# A nanobody against the strand and helix surface of a thioesterase domain

The surface covered by this nanobody combines a strand near the target's amino terminus with one face of a helix and the adjoining loops. It presents hydrophobic side chains alongside backbone groups available for hydrogen bonding. The target is a thioesterase domain-containing protein from Candidatus Marsarchaeota group 1, and the sequence used may represent a single domain.

Target sequence: MGFKLEKFGEGEVELSFSFSERIARRGGIVHGGVVMYSLDSAAGLAVMSLNEGVDQLTIELKVNFLEPLKHSPFKAKGRVLRMGSATAVAEGEVIDAKGTLCAKALGTWFLVKKGLQTPSSSFNK

Starting nanobody: EVQLVESGGGLVQTGDSLRLSCAASGSIPSNAIMAWFRQAPGKQRELVARVNSDGSTLYADFAKVRFTISRDTAKQTVYLQMSSLRPEDTAVYYCAVISIYGAYWGQGTQVTVSS

Predicted structure:
């Protein structure tokens, strides 16, 4: 998908990506699934930057699509709002090159503690 | 599965130097960032330095002068050269491999700087 990690740490993440025909739907705009992926990735990685456990699982991600992604390149930003003992809450946003807020997300992650580990899980979101 | 093993920590005195190493076993994504973080008691884990997939680096303000990150891509190893160490550098230092698919963290290596 052509994502570049621009910032990672301290509960904040920035990803950048550009328009391409590979991520467009019929009509020539970025597919909503790609926008959702960028938000889940940015917010999930923001949680992962603070998560001291062994894994995390997305419980919920609500996305509002506000404007089409028109002016490439795009940024997906993630920010932790609350880091609890069992769950974390984070927000995400997608902004185009002109600074237009194109999408906004709020999500919740379950934090998997040490001593409970899934055999194939090798990354945190 | 990627495993990260940090080494090189220990007890040193103010003004000393240390070199931390982190070796990754297994396959890491080619676009991954390798980084060092630290966590002092009662504090959040904070970035020390990172090396991007293109070889460029980024440092926290406290690290810009005294610390140097470097990477041996063939060995999948990242280093942190720390000089002029101070008591406030006392922390557990963690290695990380980060991509859009997730982050892998090491177990950490303790650095203790006495007066």

All structures and outcomes here are computational predictions, and none is measured in a laboratory. Residues are numbered sequentially along each chain, without an antibody numbering scheme.

In the starting design, target Phe8 lies against binder Phe37 and Trp105 of the framework, and against Ile98 and Ala103 of CDR3, the third complementarity-determining loop. Binder Ile33 in CDR1 rests on target Leu5, and Arg50 in CDR2 hydrogen bonds to the strand's backbone. Each trial alters the parent, meaning the best design so far, and its substitutions are carried forward only if the variant improves on that parent.

## CDR3 between strand and helix

Trial 1 combines Ile98Val and Tyr101Phe in CDR3, and predicted binding is stronger. Valine is a carbon shorter than isoleucine but keeps the packing against target Leu5 and Phe8. Phenylalanine lacks the tyrosine hydroxyl and, like tyrosine, only grazes target Tyr37. These unchanged contacts do not explain the gain, and neither substitution can be credited alone. Both pass into the parent.

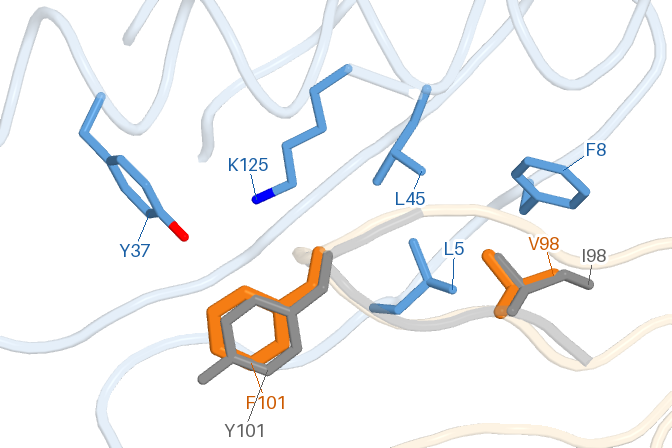
Ile98Val and Tyr101Phe near target Leu5, Phe8 and Tyr37, with old side chains in gray, new ones in orange and target residues in blue. Here and below, any dashes link polar atoms that lie close in one sampled model; only those that persist from model to model count as bonds in the text.

Trial 2 pairs Ile100Arg with Ala103Thr in the same loop, giving much weaker predicted binding. In the parent, Ile100 lies against target Phe3, Leu15 and Tyr37, while Ala103 meets target Phe8 and Met48. The variant has no reliable placement on the target. Both substitutions bring bulk and polarity to largely nonpolar sites, so either could be responsible.

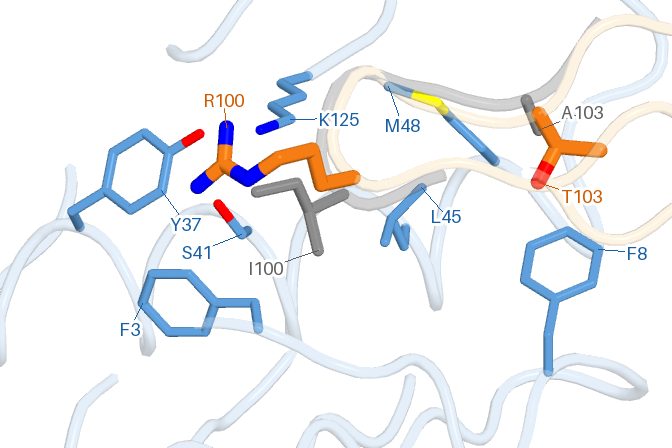
Ile100Arg and Ala103Thr overlaid on the parent's pose, near target Phe3, Phe8, Tyr37 and Met48.

## CDR2 and the strand backbone

With Arg50Tyr in trial 3, predicted binding is far weaker. The parent's arginine hydrogen bonds to the backbone of target Leu5 and Glu6, whereas the variant settles into no dependable pose. A rigid ring bearing a hydroxyl probably cannot reproduce the reach and hydrogen bond donors of arginine.

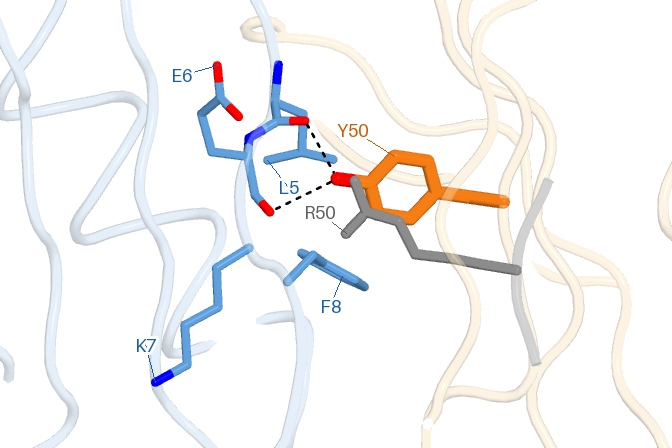
Arg50Tyr beside the target strand from Leu5 to Phe8.

Trial 4 introduces Arg50Lys together with Gly102Ser in CDR3, and the variant is predicted to bind much more weakly. Its placement is too uncertain to assign contacts. Lysine retains the charge but lacks the broad guanidinium group suited to bridging target Leu5 and Glu6. Serine adds a side chain where glycine only brushes target Leu45 and Met48. This trial alone cannot separate their effects.

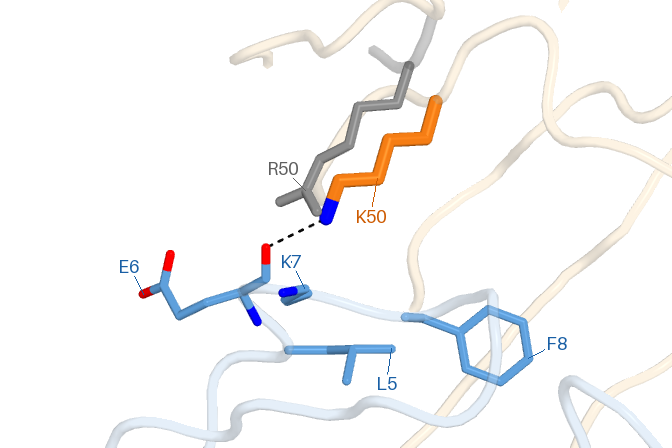
Arg50Lys with target Leu5, Glu6, Lys7 and Phe8.

## The patch around target Phe3 and Leu5

Trial 5 makes Ile100Leu in CDR3, which weakens predicted binding. Leucine still meets target Phe3 and Leu15 but loses the packing against Tyr37, and binder Arg50 loses its bond to the target Leu5 backbone. Since leucine and isoleucine are isomers, the result suggests that shape matters here and that hydrophobicity alone is insufficient.

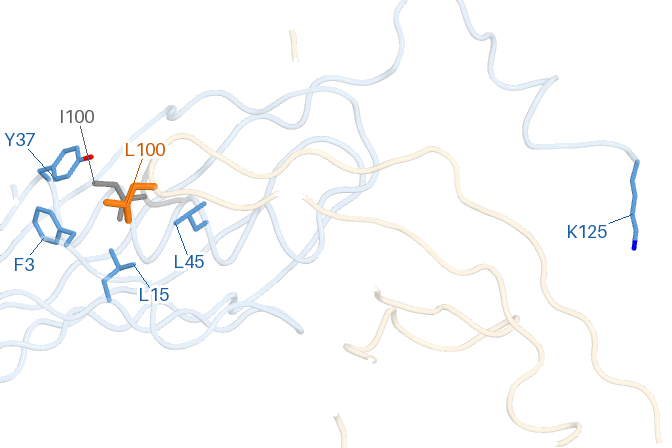
Ile100Leu among target Phe3, Leu15 and Tyr37.

In trial 6, Ile33Val in CDR1 leaves predicted binding about the same. Either side chain rests on target Leu5, so the extra carbon of isoleucine appears dispensable. With no improvement, the parent keeps Ile33.

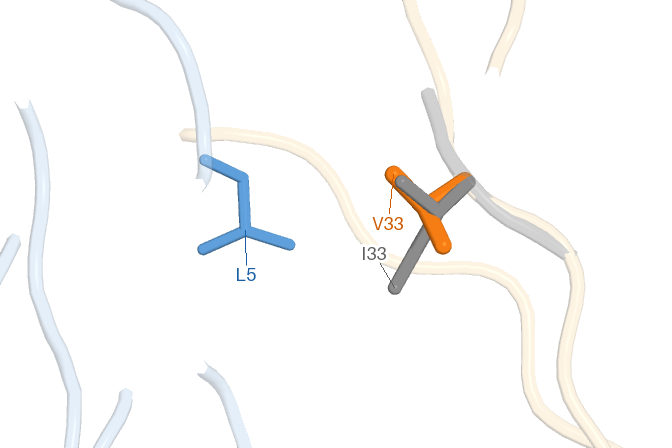
Ile33Val next to target Leu5.

Ile100Arg is tried alone in trial 7, and predicted binding is far weaker. The packing against target Phe3, Leu15 and Tyr37 gives way to a complex with no well-defined arrangement. A long, positively charged side chain seems poorly suited to this patch, and it suffices for a loss like that of trial 2.

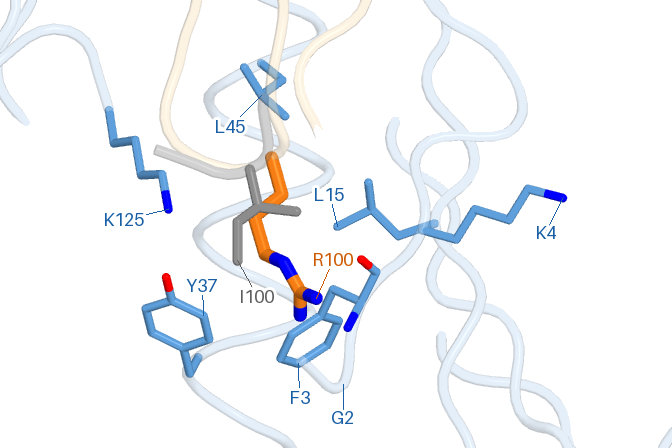
Ile100Arg superimposed on the parent's pose, with target Phe3, Leu15 and Tyr37.

## The rim and the surroundings of target Phe8

Trial 8 joins Asn31Ile in CDR1 to Tyr104Leu in CDR3, with much weaker predicted binding as the result. In the parent, Asn31 only skims target Phe3 and Tyr104 has no persistent contact, yet the variant cannot be positioned with confidence. Direct contacts do not account for so large an effect, which cannot be assigned to either substitution.

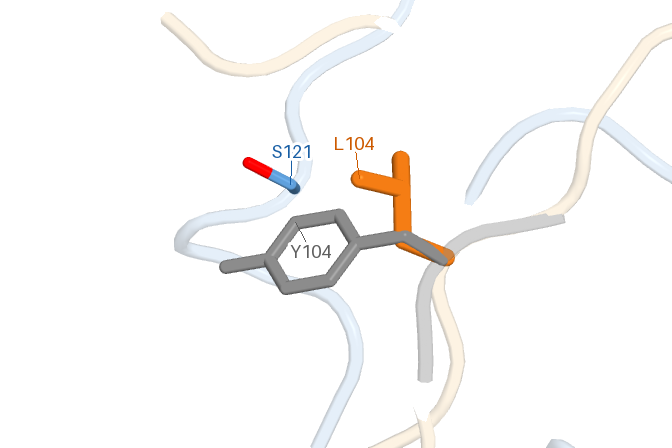
Tyr104Leu overlaid on the parent's pose, near target Ser121.

Ala103Ile, in trial 9, makes predicted binding far weaker. The alanine methyl group fits against target Phe8 and Met48, between strand and helix, while the isoleucine variant finds no convincing pose. There is probably too little room for a large branched side chain.

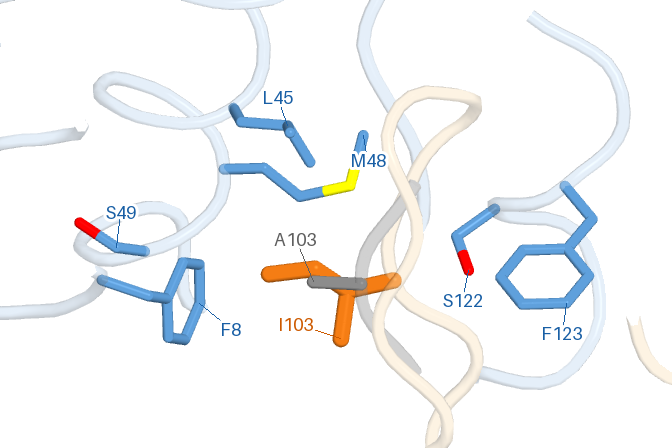
Ala103Ile with target Phe8, Leu45, Met48 and Ser49.

Trial 10 isolates Ala103Thr, and modelled binding is again much weaker. No trustworthy arrangement replaces the alanine's contacts with target Phe8 and Met48. Threonine is smaller than isoleucine, but it also branches close to the backbone and would bring a hydroxyl into nonpolar surroundings. Each substitution of trial 2 is therefore damaging by itself.

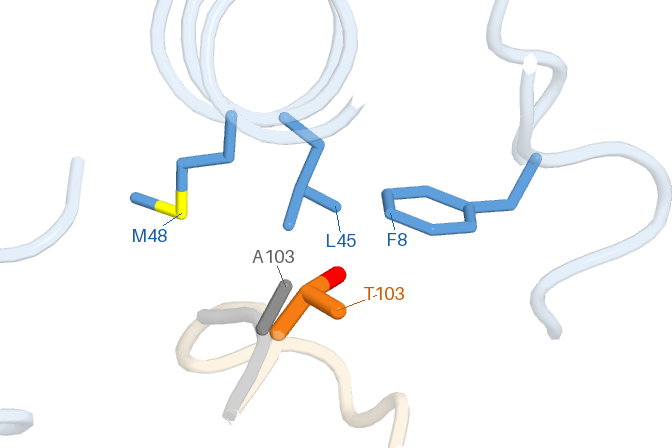
Ala103Thr placed on the parent's pose, beside target Phe8, Leu45 and Met48.

When trial 11 combines Ser30Leu in CDR1 with Tyr104Leu, predicted binding is far weaker. Neither original residue touches the target consistently, so contacts do not explain why the variant lacks a reliable pose. Tyr104Leu is shared with trial 8, which raises the possibility that the tyrosine supports the conformation of CDR3, but it is never tested alone.

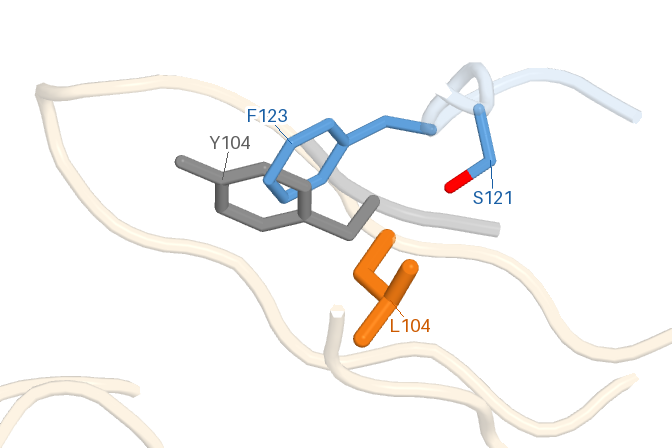
Tyr104Leu with target Ser121 and Phe123.

Trial 12 makes Arg50Lys by itself and yields weaker predicted binding. Lysine keeps the hydrogen bond to the backbone of target Glu6 but loses that to Leu5, so positive charge appears to replace only part of what arginine supplies. The loss is milder than in trial 4, suggesting that Gly102Ser adds to the damage there.

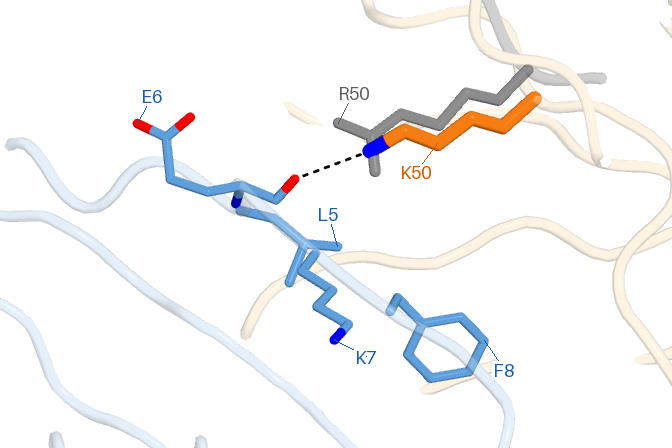
Arg50Lys along target Leu5, Glu6, Lys7 and Phe8.

The Ala103Val variant of trial 13 is predicted to bind more weakly. Valine still contacts target Phe8 and Met48, but hydrogen bonds disappear elsewhere, from binder Arg50 to the target Leu5 backbone and from binder Trp105 to the target Met48 backbone. The added bulk may prop the surfaces apart. Valine is smaller than isoleucine and lacks threonine's hydroxyl, which could explain why it costs less than either.

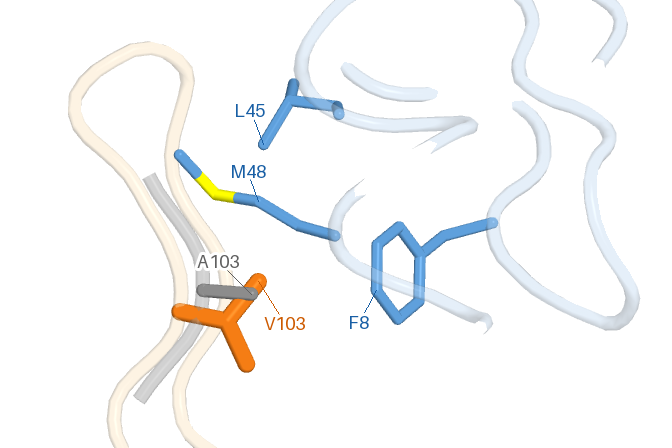
Ala103Val beside target Phe8, Leu45 and Met48.

## CDR3 beside target Tyr37

Trial 14 makes Phe101Val, and predicted binding strengthens. Like the ring it replaces, valine only grazes target Tyr37, though it also lightly touches target Asn124. The neighbouring binder residue, Ile100, gains packing against target Ser41. The smaller side chain may thus act indirectly, letting the loop settle against the helix. Val101 is carried forward.

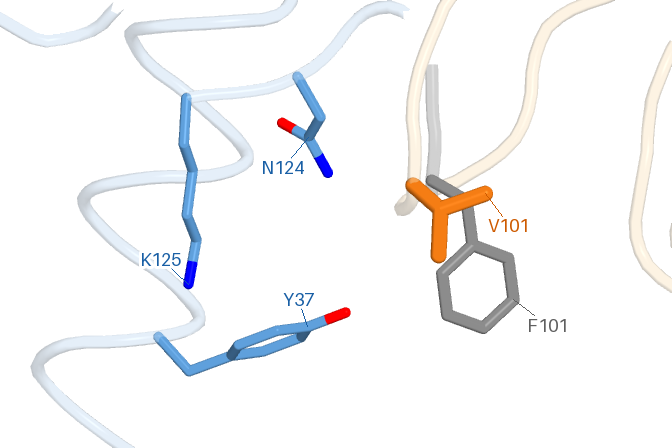
Phe101Val near target Tyr37, Asn124 and Lys125.

With Ile100Asp in trial 15, predicted binding is stronger again. Aspartate preserves the packing against target Phe3, Leu15 and Tyr37, and its side chain forms a hydrogen bond to Tyr37. It no longer packs against target Ser41, but its backbone now hydrogen bonds to both Tyr37 and Ser41. Elsewhere, binder Asn31 gains a bond to the target Phe3 backbone, while the backbone of binder Leu47 loses one to target Glu10.

This largely hydrophobic patch also carries tyrosine and serine hydroxyls. A short hydrogen bond acceptor can plausibly exploit that polar edge while still fitting the site, which neither leucine nor the long donor arginine would do. Asp100 enters the parent.

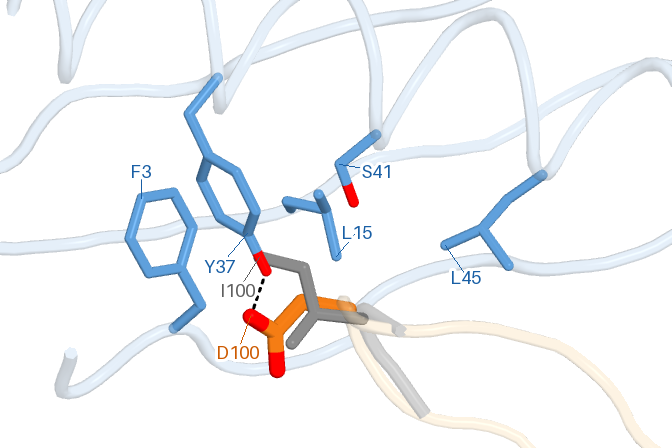
Ile100Asp among target Phe3, Leu15, Tyr37 and Ser41.

## The loops along the target's amino-terminal segment

Trial 16 places Arg50Leu in CDR2, and predicted binding becomes much weaker. The leucine side chain cannot make arginine's hydrogen bonds to the backbone of target Leu5 and Glu6, and the variant has no dependable placement. Together with tyrosine and lysine, it points to a need for both length and a broad donor group.

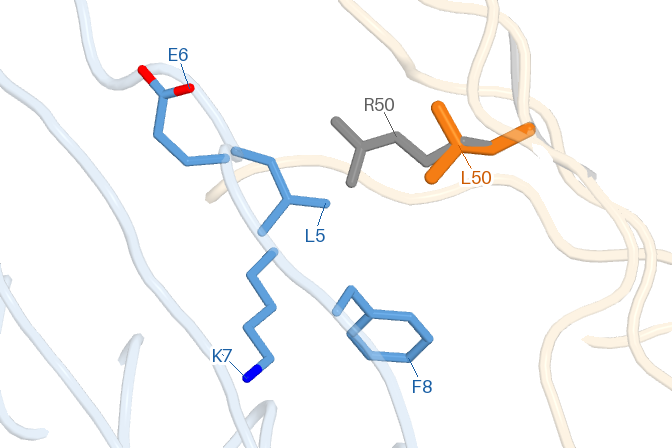
Arg50Leu overlaid on the parent's pose, along target Leu5 to Phe8.

For Ile33Tyr in CDR1, trial 17 gives far weaker predicted binding. Isoleucine sits against target Leu5, whereas the tyrosine variant cannot be placed reliably. Since valine is tolerated here, the likely difficulty is fitting a large ring into a site suited to compact aliphatic groups.

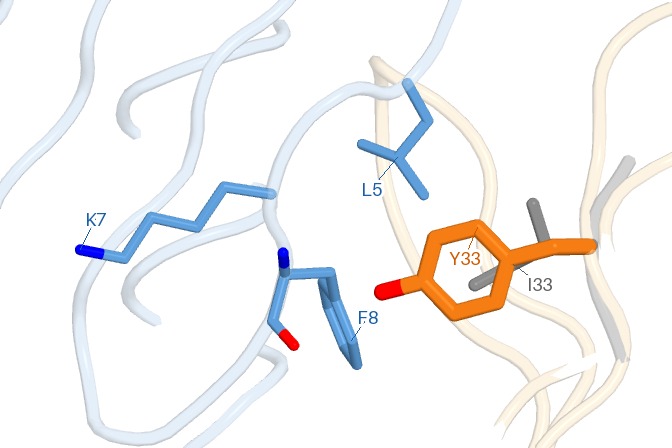
Ile33Tyr superimposed on the parent's pose, with target Leu5, Lys7 and Phe8.

Trial 18 couples Asn31Tyr in CDR1 with Gly102Glu in CDR3, and computed binding is much weaker. No clear pose emerges. Tyrosine replaces the asparagine that now bonds to the target Phe3 backbone, while glutamate brings bulk and charge near target Leu45 and Met48. Either could cause the loss, and neither is retained.

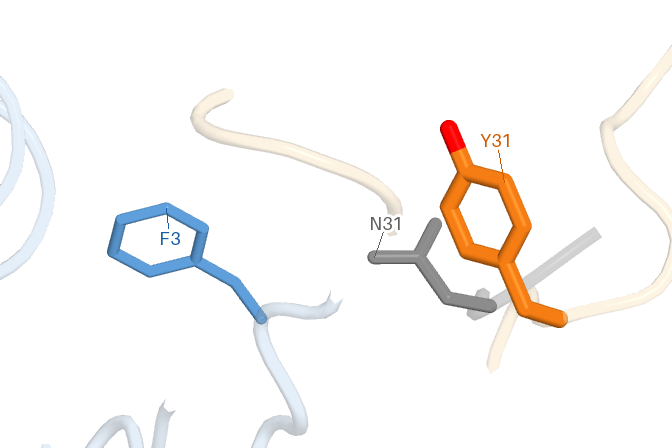
Asn31Tyr placed on the parent's pose, beside target Phe3.

## The interface as a whole

The best design is that of trial 15, which differs from the start by Ile98Val, Ile100Asp and Tyr101Val. Its predicted binding is far stronger than that of the starting nanobody, and its interface is modelled with confidence.

Final nanobody: EVQLVESGGGLVQTGDSLRLSCAASGSIPSNAIMAWFRQAPGKQRELVARVNSDGSTLYADFAKVRFTISRDTAKQTVYLQMSSLRPEDTAVYYCAVVSDVGAYWGQGTQVTVSS

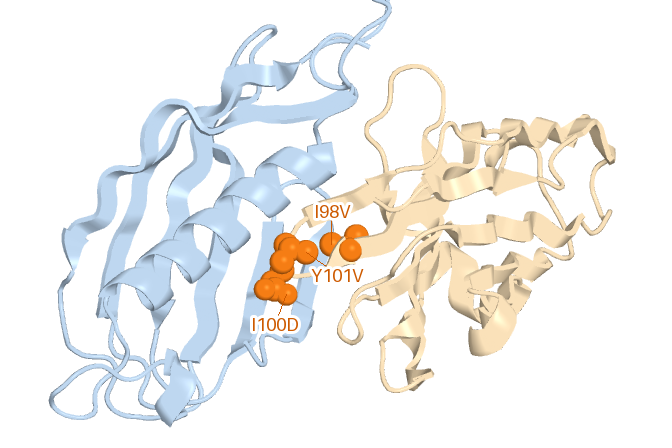
The final complex, with the target in pale blue, the binder in pale orange and the side chains of Ile98Val, Ile100Asp and Tyr101Val as orange spheres.

The predictions favor a binder that packs closely around target Leu5, Phe8 and Met48 and hydrogen bonds to the nearby backbone. The packing calls for isoleucine or valine at binder position 33, a compact aliphatic residue such as valine at 98, and alanine at 103. Arginine is preferred at 50 for the backbone of target Leu5 and Glu6, and binder Asn31 bonds to that of target Phe3. Beside the helix, the favored pair is aspartate at 100, engaging target Tyr37 and Ser41, and valine at 101.

The framework contributes contacts that no trial varies. Binder Phe37 covers target Phe8 and Gly9, while Trp105 lies against target Phe8 and Ser49 and bonds to the Met48 backbone. Binder Gln39 bonds to target Glu52, and Arg45 to the backbone of target Ser49 and Asn51. Binder Glu46 remains near the like charge of target Glu10, with untested consequences.

The predictions argue against branched side chains at binder position 103, arginine or leucine at 100, tyrosine at 33, and replacement of Arg50, even by lysine. Substitutions at 30, 31, 102 and 104 also deserve caution, although the evidence against them comes only from paired changes.